# Changing a minibinder, side chain by side chain

Our target was a bacterial putative restriction endonuclease domain-containing protein.

Target sequence: MATSSARPGEAQGHQTVADLLDRLGGIPARRVRLRPTPGTATERDVVAIHDHENRLCELVDGVLAEKVTGFDESIEALLLASALMNYLRVHDLGKVVGADGMMRLIPGLVRIPDVAFLSWGRFPKGRRRRGEIPAVVPDLVVEILSRGNTRKEMARKLGEYFRAGVRLVWYVEPRTKTVRVDSSPDEVVALGEGDSLDGGDVLPGFALPICPWLDEAARSGPRP

Starting binder: MALFKGLTDEQKEKVKKSPEYRKLRKRSAEYFDRNMELREKQAELEGMDPDSDDFIALALSIEKEPEKLKKEFKKLMKEWKKLKKELDKLKN

Co-folded model of the target and the binder:
């Protein structure tokens, strides 16, 4: 019989650094925190590192993976979030969450999308302390691809998002102005320069032309 | 994408099972995988000694990939637009 390489009782241990990185999708080693020991981290560590070091970490299988945000990606994300917020001011469907919004998607999994939309039905209810990571699953996740992302990490995150109940995922490649749209595990569509992001059933009526958005993000001076 | 907009649930399921959609979905996913792999290799080159044998081998291995990906994406967009036109004929 095929057997796991993990021994009984070693729920979160990794045998080598290479094993650890491979399970996380081959992400750069500089993103992986060694303290606490990989496999043993908890949400308390995510909050503590944020509070004391001003760093953003995702939590995956007891491993803390730092989120790296670039200057250009920040501008692209903010412009998209602004378009979403303007839309939501007229169509009161929920809230937009920015690039530092930590979300517990399922027990032991904390992700920080570049932009997220939470419908009112999914928005946290009841009392919770400010600063605690909410248990929420956004309807829309947007990831803006940057130098520190890998194909395997993207694939892992996509699986996680749909298992948790995310309904729509946009993977944005700014260099080519292309967007991968996943609306379910078996529904993928490619969008290019002449297309618009479409909110589908998640944000009915929302549309944002891709080129005008990314061209605005890329400007380095005022309009003529 | 509004590809499925205006279709009944039954129509959506037929399209999702069709060979035409499945082939296009697979090719689109492969495009994005290849684009990400190119990004990873380009980032790796930035950290290498440009005179090293490893740098030269990696740079040559990806030399033509950007143009191949650009051409593939253009083909994908034509096929997605064709499919959308056919699906628009089904809307009520």
């Amino acid at each position: 019989m095929a057997t796991s390489s993990a021994r009984p009782g070693e729920a979160q241990g990794h045998q080598t650094v290479a094993d650890l990185l491979d399970r996380l999708g081959g992400i750069p080693a500089r993103r992986v925190r060694l303290r606490p020991t990989p496999g043993t981290a908890t949400e308390r560590d995510v909050v503590a590192i944020h509070d004391h070091e001003n760093r953003l970490c995702e939590l995956v299988d007891g491993v803390l993976a730092e989120k790296v945000t670039g200057f250009d990606e920040s501008i692209e994300a903010l412009l998209l979030a602004s378009a979403l917020m303007n839309y939501l001011r007229v169509h009161d469907l929920g809230k937009v969450v920015g690039a530092d919004g930590m979300m517990r998607l399922i027990p032991g999994l904390v992700r920080i999308p570049d932009v997220a939309f939470l419908s009112w039905g999914r928005f946290p209810k009841g009392r919770r302390r400010r600063g605690e990571i909410p248990a929420v699953v956004p309807d829309l996740v947007v990831e803006i691809l940057s130098r520190g992302n890998t194909r395997k990490e993207m694939a892992r995150k996509l699986g996680e998002y749909f298992r948790a109940g995310v309904r729509l995922v946009w993977y944005v490649e700014p260099r080519t102005k292309t967007v991968r749209v996943d609306s379910s595990p078996d529904e993928v569509v490619a969008l290019g320069e002449g297309d618009s992001l479409d909110g589908g059933d998640v944000l009915p009526g929302f549309a944002l032309p891709i080129c005008p958005w990314l061209d605005e993000a890329a400007r380095s001076g005022p309009r003529p | 994408m509004a590809l499925f907009k205006g279709l009944t649930d039954e129509q959506k399921e037929k399209v999702k099972k069709s060979p035409e959609y499945r082939k296009l979905r697979k090719r689109s996913a492969e495009y994005f995988d290849r684009n990400m792999e190119l990004r990873e290799k380009q980032a790796e080159l930035e950290g290498m000694d440009p005179d090293s044998d490893d740098f030269i081998a990696l740079a040559l291995s990806i030399e033509k990939e950007p143009e191949k990906l650009k051409k593939e994406f253009k083909k994908l967009m034509k096929e997605w637009k064709k499919l959308k036109k056919e699906l628009d004929k089904l809307k009520n």

Every structure and outcome here was computed, and none has been confirmed by experiment.

## 1. Position 33

The variant with glutamate in place of the binder's Asp33, set against the starting design, was predicted to be a weaker binder. Both side chains, on helix 2, rested against the target's Arg151. The extra methylene kept the charge and found no new partner, so the contacts left the loss unexplained.

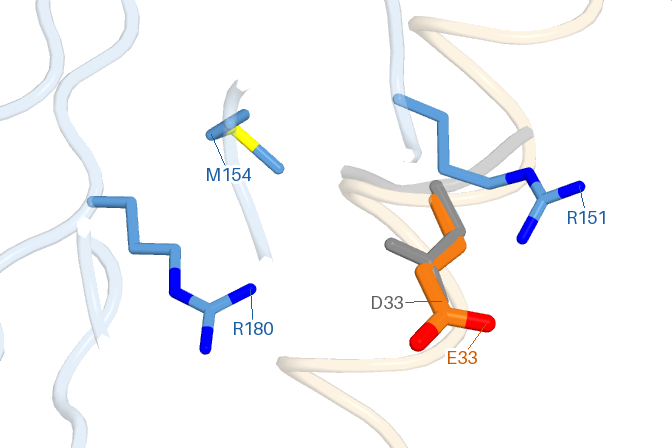
Glutamate (orange) in place of Asp33 (gray), with the target's Arg151, Met154 and Arg180 in blue. Here and below, any dashes link polar atoms that lie close in one sampled model; some don't hold up in repeat predictions, and the text doesn't count them.

## 2. Positions 12 and 46

With proline in place of Lys12 and aspartate in place of Glu46, predicted binding came out weaker. The shorter acid kept the salt bridge to the target's Arg147, while proline gave up a faint contact with its Asp201. The binder's Tyr21 and Trp80 also lost hold of target Val188. Proline may have disturbed helix 1, but we could not separate the changes.

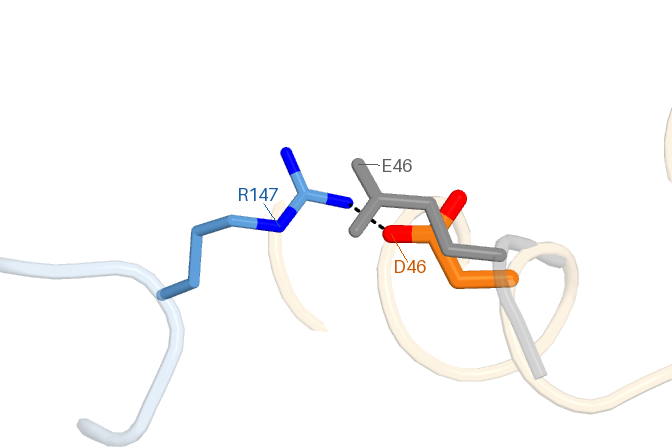
Aspartate in place of Glu46, with the target's Arg147.

## 3. Positions 31 and 73

Serine in place of Tyr31, together with tyrosine in place of Phe73, was likely a large setback. Tyr31 had only grazed the target's Thr176 and Thr178, whereas Phe73, on helix 3, had covered its Thr178, Ala190, Leu191 and Gly192. The variant could not be placed reliably, so we had no new contacts to read, and either change could have been responsible.

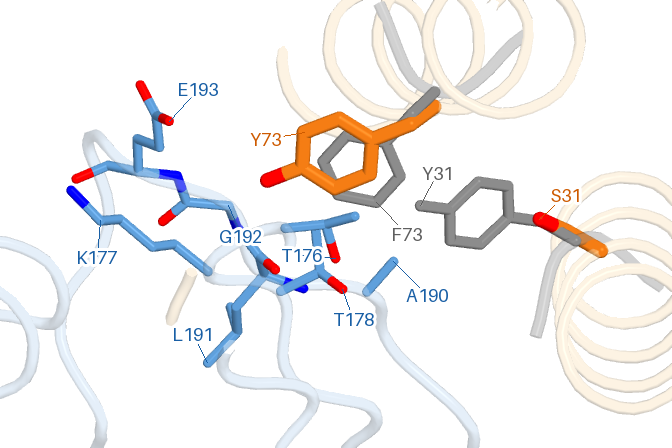
Serine in place of Tyr31 and tyrosine in place of Phe73, laid onto the earlier pose, with the target's Thr176 to Thr178 and Ala190 to Glu193.

## 4. Position 28

The variant with threonine in place of Ser28 probably bound about as well as the starting design. Serine had just reached the target's Ala190; threonine, with its added methyl, lay against Val188, Val189 and Ala190. But the binder's Tyr21 lost its hydrogen bond to the Val188 backbone, perhaps offsetting the packing. We left this change behind.

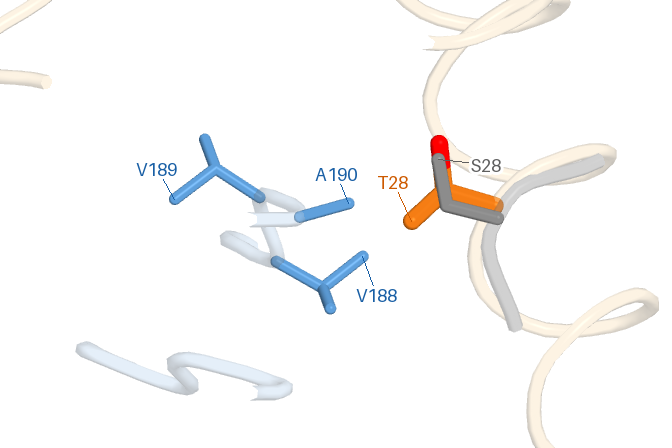
Threonine in place of Ser28, with the target's Val188, Val189 and Ala190.

## 5. Position 25

Next came leucine in place of Arg25. The predicted verdict was a large loss. Arginine had hydrogen-bonded to the backbone of the target's Asp186 and leaned on Asp186 and Val188. Leucine touched Glu187 and Val188, but its side chain cannot donate a hydrogen bond. The binder's Tyr21, Met77 and Trp80 lost contacts too, suggesting that arginine had anchored this whole region.

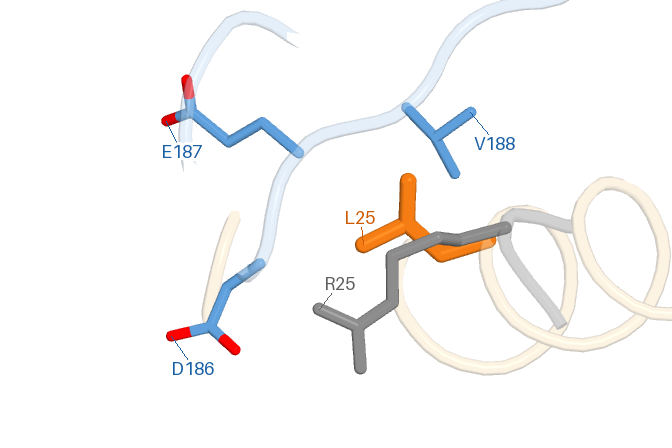
Leucine in place of Arg25, with the target's Asp186, Glu187 and Val188.

## 6. Position 73

Leucine in place of Phe73 was predicted to reduce affinity. It still met the target's Thr178, but no longer Ala190, Leu191 or Gly192, and the binder's Met77 slid from Ala190 toward Gly192. Being hydrophobic was apparently not enough: this patch seemed to suit a broad, flat ring.

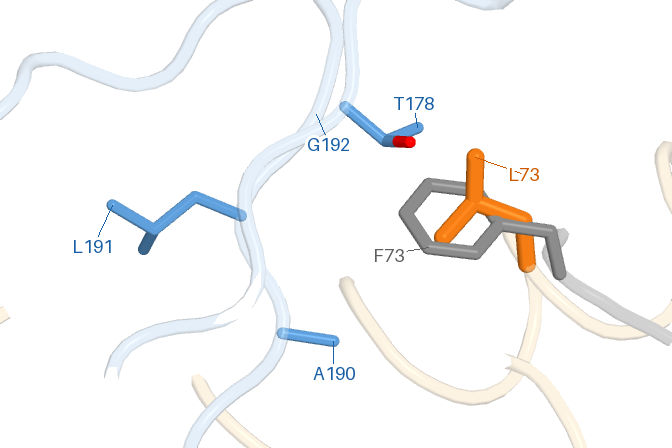
Leucine in place of Phe73, with the target's Thr178, Ala190, Leu191 and Gly192.

## 7. Positions 12 and 35

The variant with arginine in place of Lys12 and glutamine in place of Asn35 was predicted to be a stronger binder. Where lysine had only brushed the target's Asp201, arginine formed salt bridges with Asp201 and Glu187. Glutamine traded asparagine's hydrogen bond to target Glu173 for packing against it, and hydrogen-bonded to Thr176 and Thr178. Longer reach may have helped at either site. We carried both changes forward as the current lead.

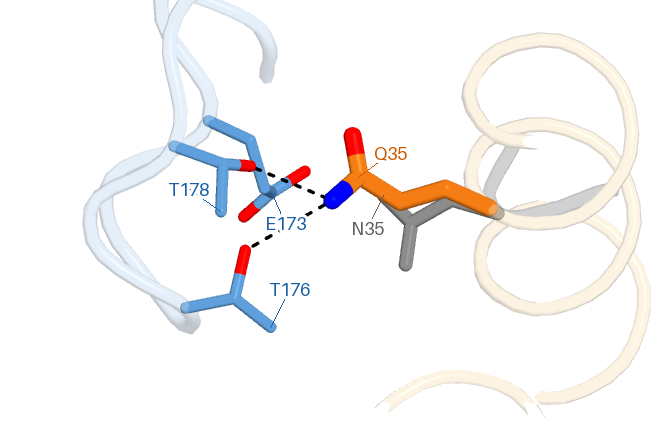
Glutamine in place of Asn35, with the target's Glu173, Thr176 and Thr178.

## 8. Positions 35 and 73

With tyrosine in place of Gln35 and leucine in place of Phe73, modelled binding came out weaker than for the current lead. Tyrosine hydrogen-bonded to the target's Glu173 but gave up the bonds to Thr176 and Thr178. Leucine again reached only Thr178. Since leucine had already hurt on its own, we could not judge the tyrosine.

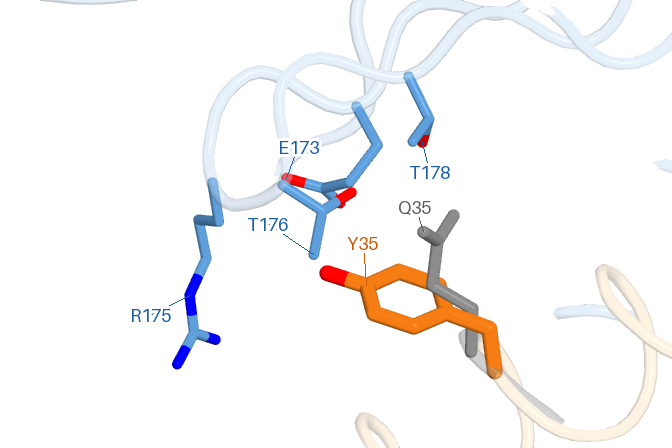
Tyrosine in place of Gln35, with the target's Glu173, Arg175, Thr176 and Thr178.

## 9. Position 21

Phenylalanine in place of Tyr21 was likely a wash. Removing the hydroxyl removed the hydrogen bonds to the backbone of the target's Asp186 and Val188, leaving a ring that skimmed Asp186 and Glu187. Those bonds looked valuable, yet seemed dispensable. The current lead kept its tyrosine.

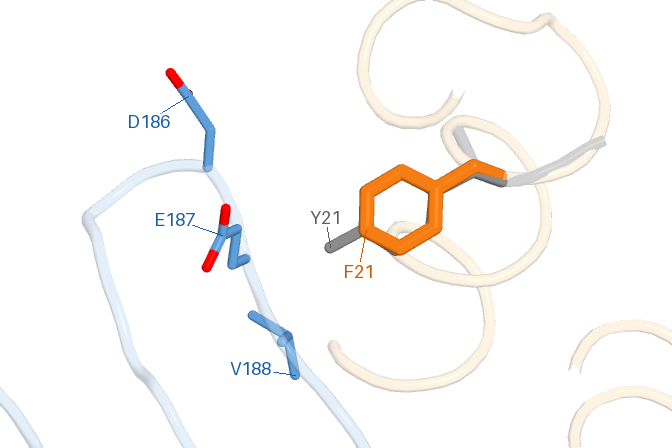
Phenylalanine in place of Tyr21, with the target's Asp186, Glu187 and Val188.

## 10. Position 39

The variant with lysine in place of Arg39 probably bound about as well as the current lead. Lysine kept the salt bridge to the target's Glu173 and still sat near the like charge of Arg175. It lost arginine's packing on target Leu145, Ser146 and Arg175, and the hydrogen bond to the Ser146 backbone. Those contacts apparently added little, though arginine stayed.

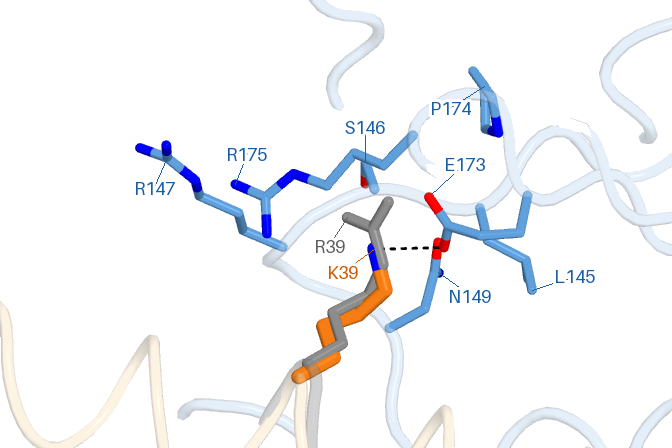
Lysine in place of Arg39, with the target's Leu145, Ser146, Glu173 and Arg175.

## 11. Positions 32 and 77

Then came aspartate in place of Phe32 and histidine in place of Met77. The computed verdict was a large loss. Phenylalanine had lain across the target's Val179, Arg180 and Ala190; aspartate offered only a salt bridge to Arg180. Histidine left methionine's site on target Ala190 and Leu191 to hydrogen-bond with Asp195, and the binder's Gln35 lost its contacts. Together, the new polar links seemed a poor trade for nonpolar packing.

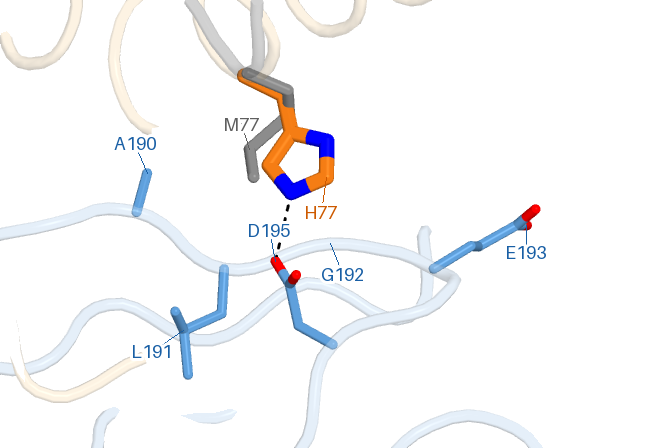
Histidine in place of Met77, with the target's Ala190, Leu191 and Asp195.

## 12. Position 39

Tyrosine in place of Arg39 was predicted to preserve affinity. The ring settled against the target's Glu173 and Arg175, removing both a salt bridge and a likely repulsion, which may have cancelled out. The binder's Gln35 also lost its hydrogen bonds without a net cost. This position seemed not to need a charge, and the current lead stood.

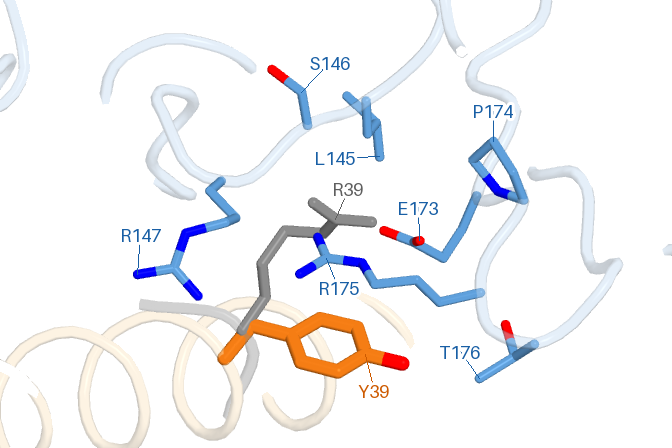
Tyrosine in place of Arg39, with the target's Leu145, Ser146, Glu173 and Arg175.

## 13. Position 32

The variant with tyrosine in place of Phe32, set against the current lead, was predicted to be a far weaker binder. No dependable binding arrangement emerged, so we could only infer why. The phenyl ring's site on the target's Val179, Arg180 and Ala190 may have offered neither room nor a partner for a hydroxyl.

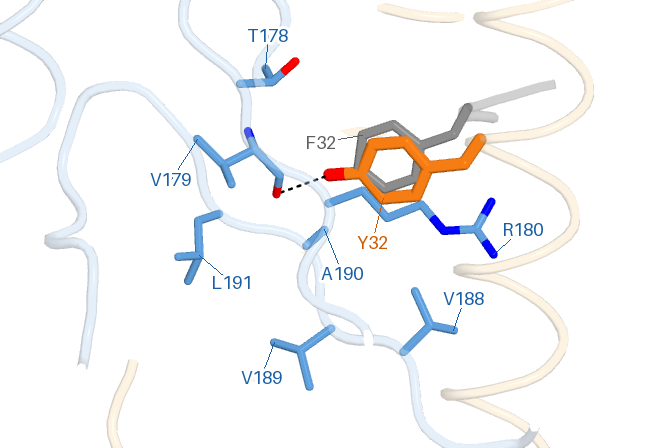
Tyrosine in place of Phe32, with the target's Val179, Arg180 and Ala190.

## 14. Position 40

With glutamine in place of Glu40, predicted binding came out weaker. Glutamine still touched the target's Thr150 but lost the hydrogen bond to the Arg151 backbone, and the binder's Glu37 stopped packing against Arg151. A carboxylate is a stronger acceptor than an amide, and probably suited this backbone better, especially beside a positive side chain.

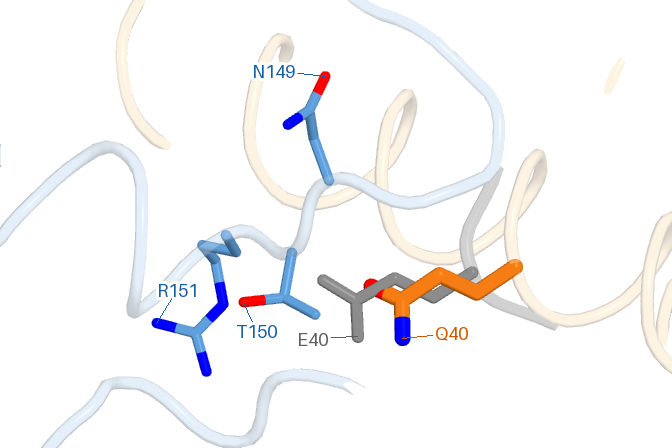
Glutamine in place of Glu40, with the target's Asn149, Thr150 and Arg151.

## 15. Position 80

Tyrosine in place of Trp80 was likely an improvement. Tryptophan, on helix 3, had simply rested on the target's Val188 and Val189. Tyrosine packed against Val189 and Ala190 and hydrogen-bonded to the backbone of Val188 and Ala190. A hydroxyl can both donate and accept, which plausibly suited this exposed strand. The binder's Lys5 also gained a salt bridge to target Asp198. This variant became the current lead.

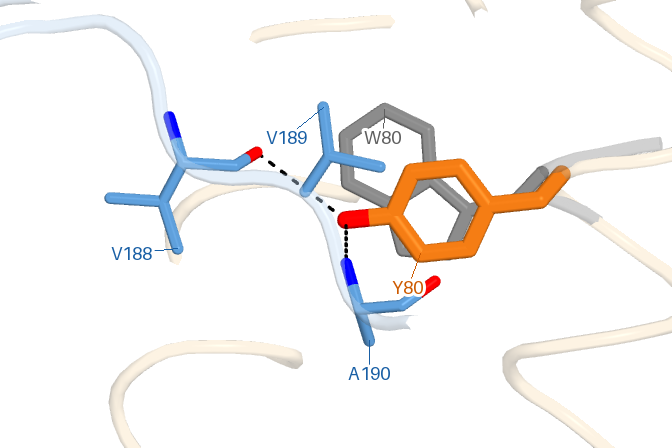
Tyrosine in place of Trp80, with the target's Val188, Val189 and Ala190.

## 16. Position 73

The variant with tyrosine in place of Phe73 probably bound far worse than the current lead. Tyrosine gained hydrogen bonds to the target's Asp195 and the Gly192 backbone, but left Thr178 and Ala190. The binder's Tyr80 lost Ala190 as well. The hydroxyl seemed to draw the ring out of its seat, so this change alone might have accounted for variant 3.

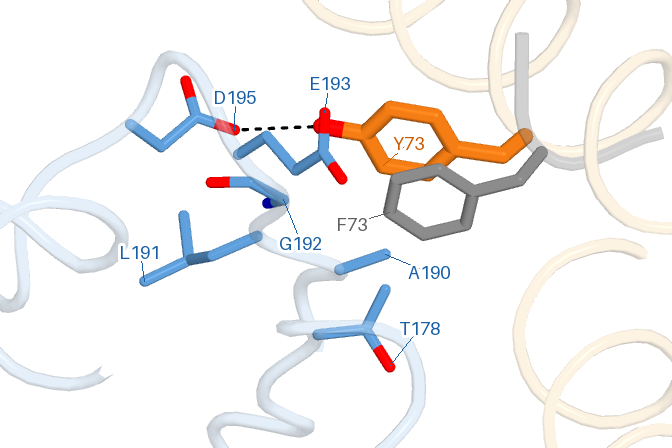
Tyrosine in place of Phe73, with the target's Thr178, Ala190, Gly192 and Asp195.

## 17. Position 29

We turned to isoleucine in place of Ala29. The predicted verdict was a gain. Alanine had hardly reached the target's Arg180, while isoleucine packed against its Val188, probably filling a nonpolar gap. The binder's Arg12 and Lys16 lost salt bridges to target Asp201 and Asp186, respectively, apparently an affordable price. Isoleucine joined the current lead.

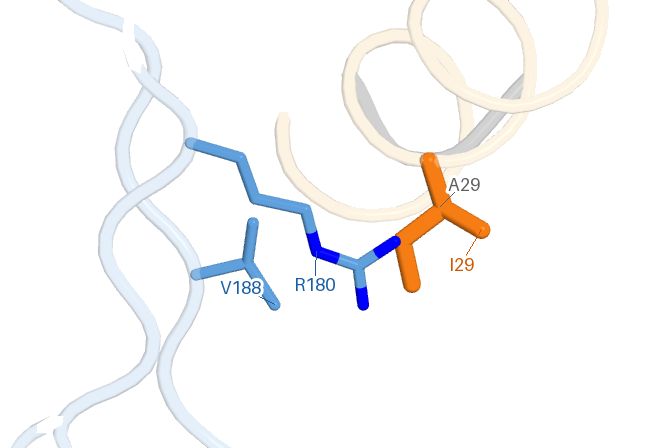
Isoleucine in place of Ala29, with the target's Arg180 and Val188.

## 18. Position 43

Aspartate in place of Ala43 was predicted to leave affinity about unchanged. Alanine had made slight contact with the target's Arg147; aspartate added a backbone hydrogen bond there and salt bridges to Arg147 and Arg175. The cost of shedding water may have offset these links. We kept alanine.

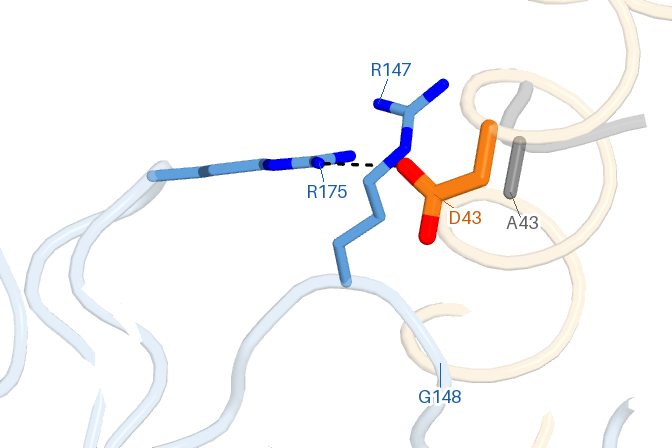
Aspartate in place of Ala43, with the target's Arg147, Gly148 and Arg175.

## What this target wanted

The best design was variant 17, carrying Arg12, Ile29, Gln35 and Tyr80. It was predicted to bind far better than the starting design, with a confidently modelled interface.

Final binder: MALFKGLTDEQREKVKKSPEYRKLRKRSIEYFDRQMELREKQAELEGMDPDSDDFIALALSIEKEPEKLKKEFKKLMKEYKKLKKELDKLKN

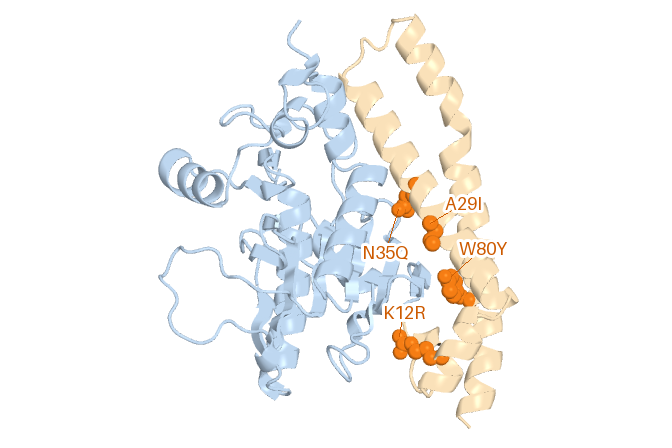
The final complex, with the target pale blue, the binder pale orange and the changed side chains as orange spheres.

Above all, the predictions favored a close fit on the target's strands around Thr178 to Arg180 and Val188 to Leu191. That meant plain phenyl rings at binder positions 32 and 73, a branched hydrophobe at 29, and tyrosine at 80 to meet the backbone.

Around that core, they favored arginine at 25 and glutamate at 40, both bonding to target backbone, and aspartate over glutamate at 33. Arg12 and Gln35 helped as a pair, while positions 21, 28, 39 and 43 tolerated the changes tried.

They argued against a hydroxyl on the ring at 32 or 73, leucine at 25 or 73, and trading the packing at 32 and 77 together for polar contacts. Added hydrogen bonds and salt bridges were no guarantee of a predicted gain, least of all when they came at the expense of that core packing.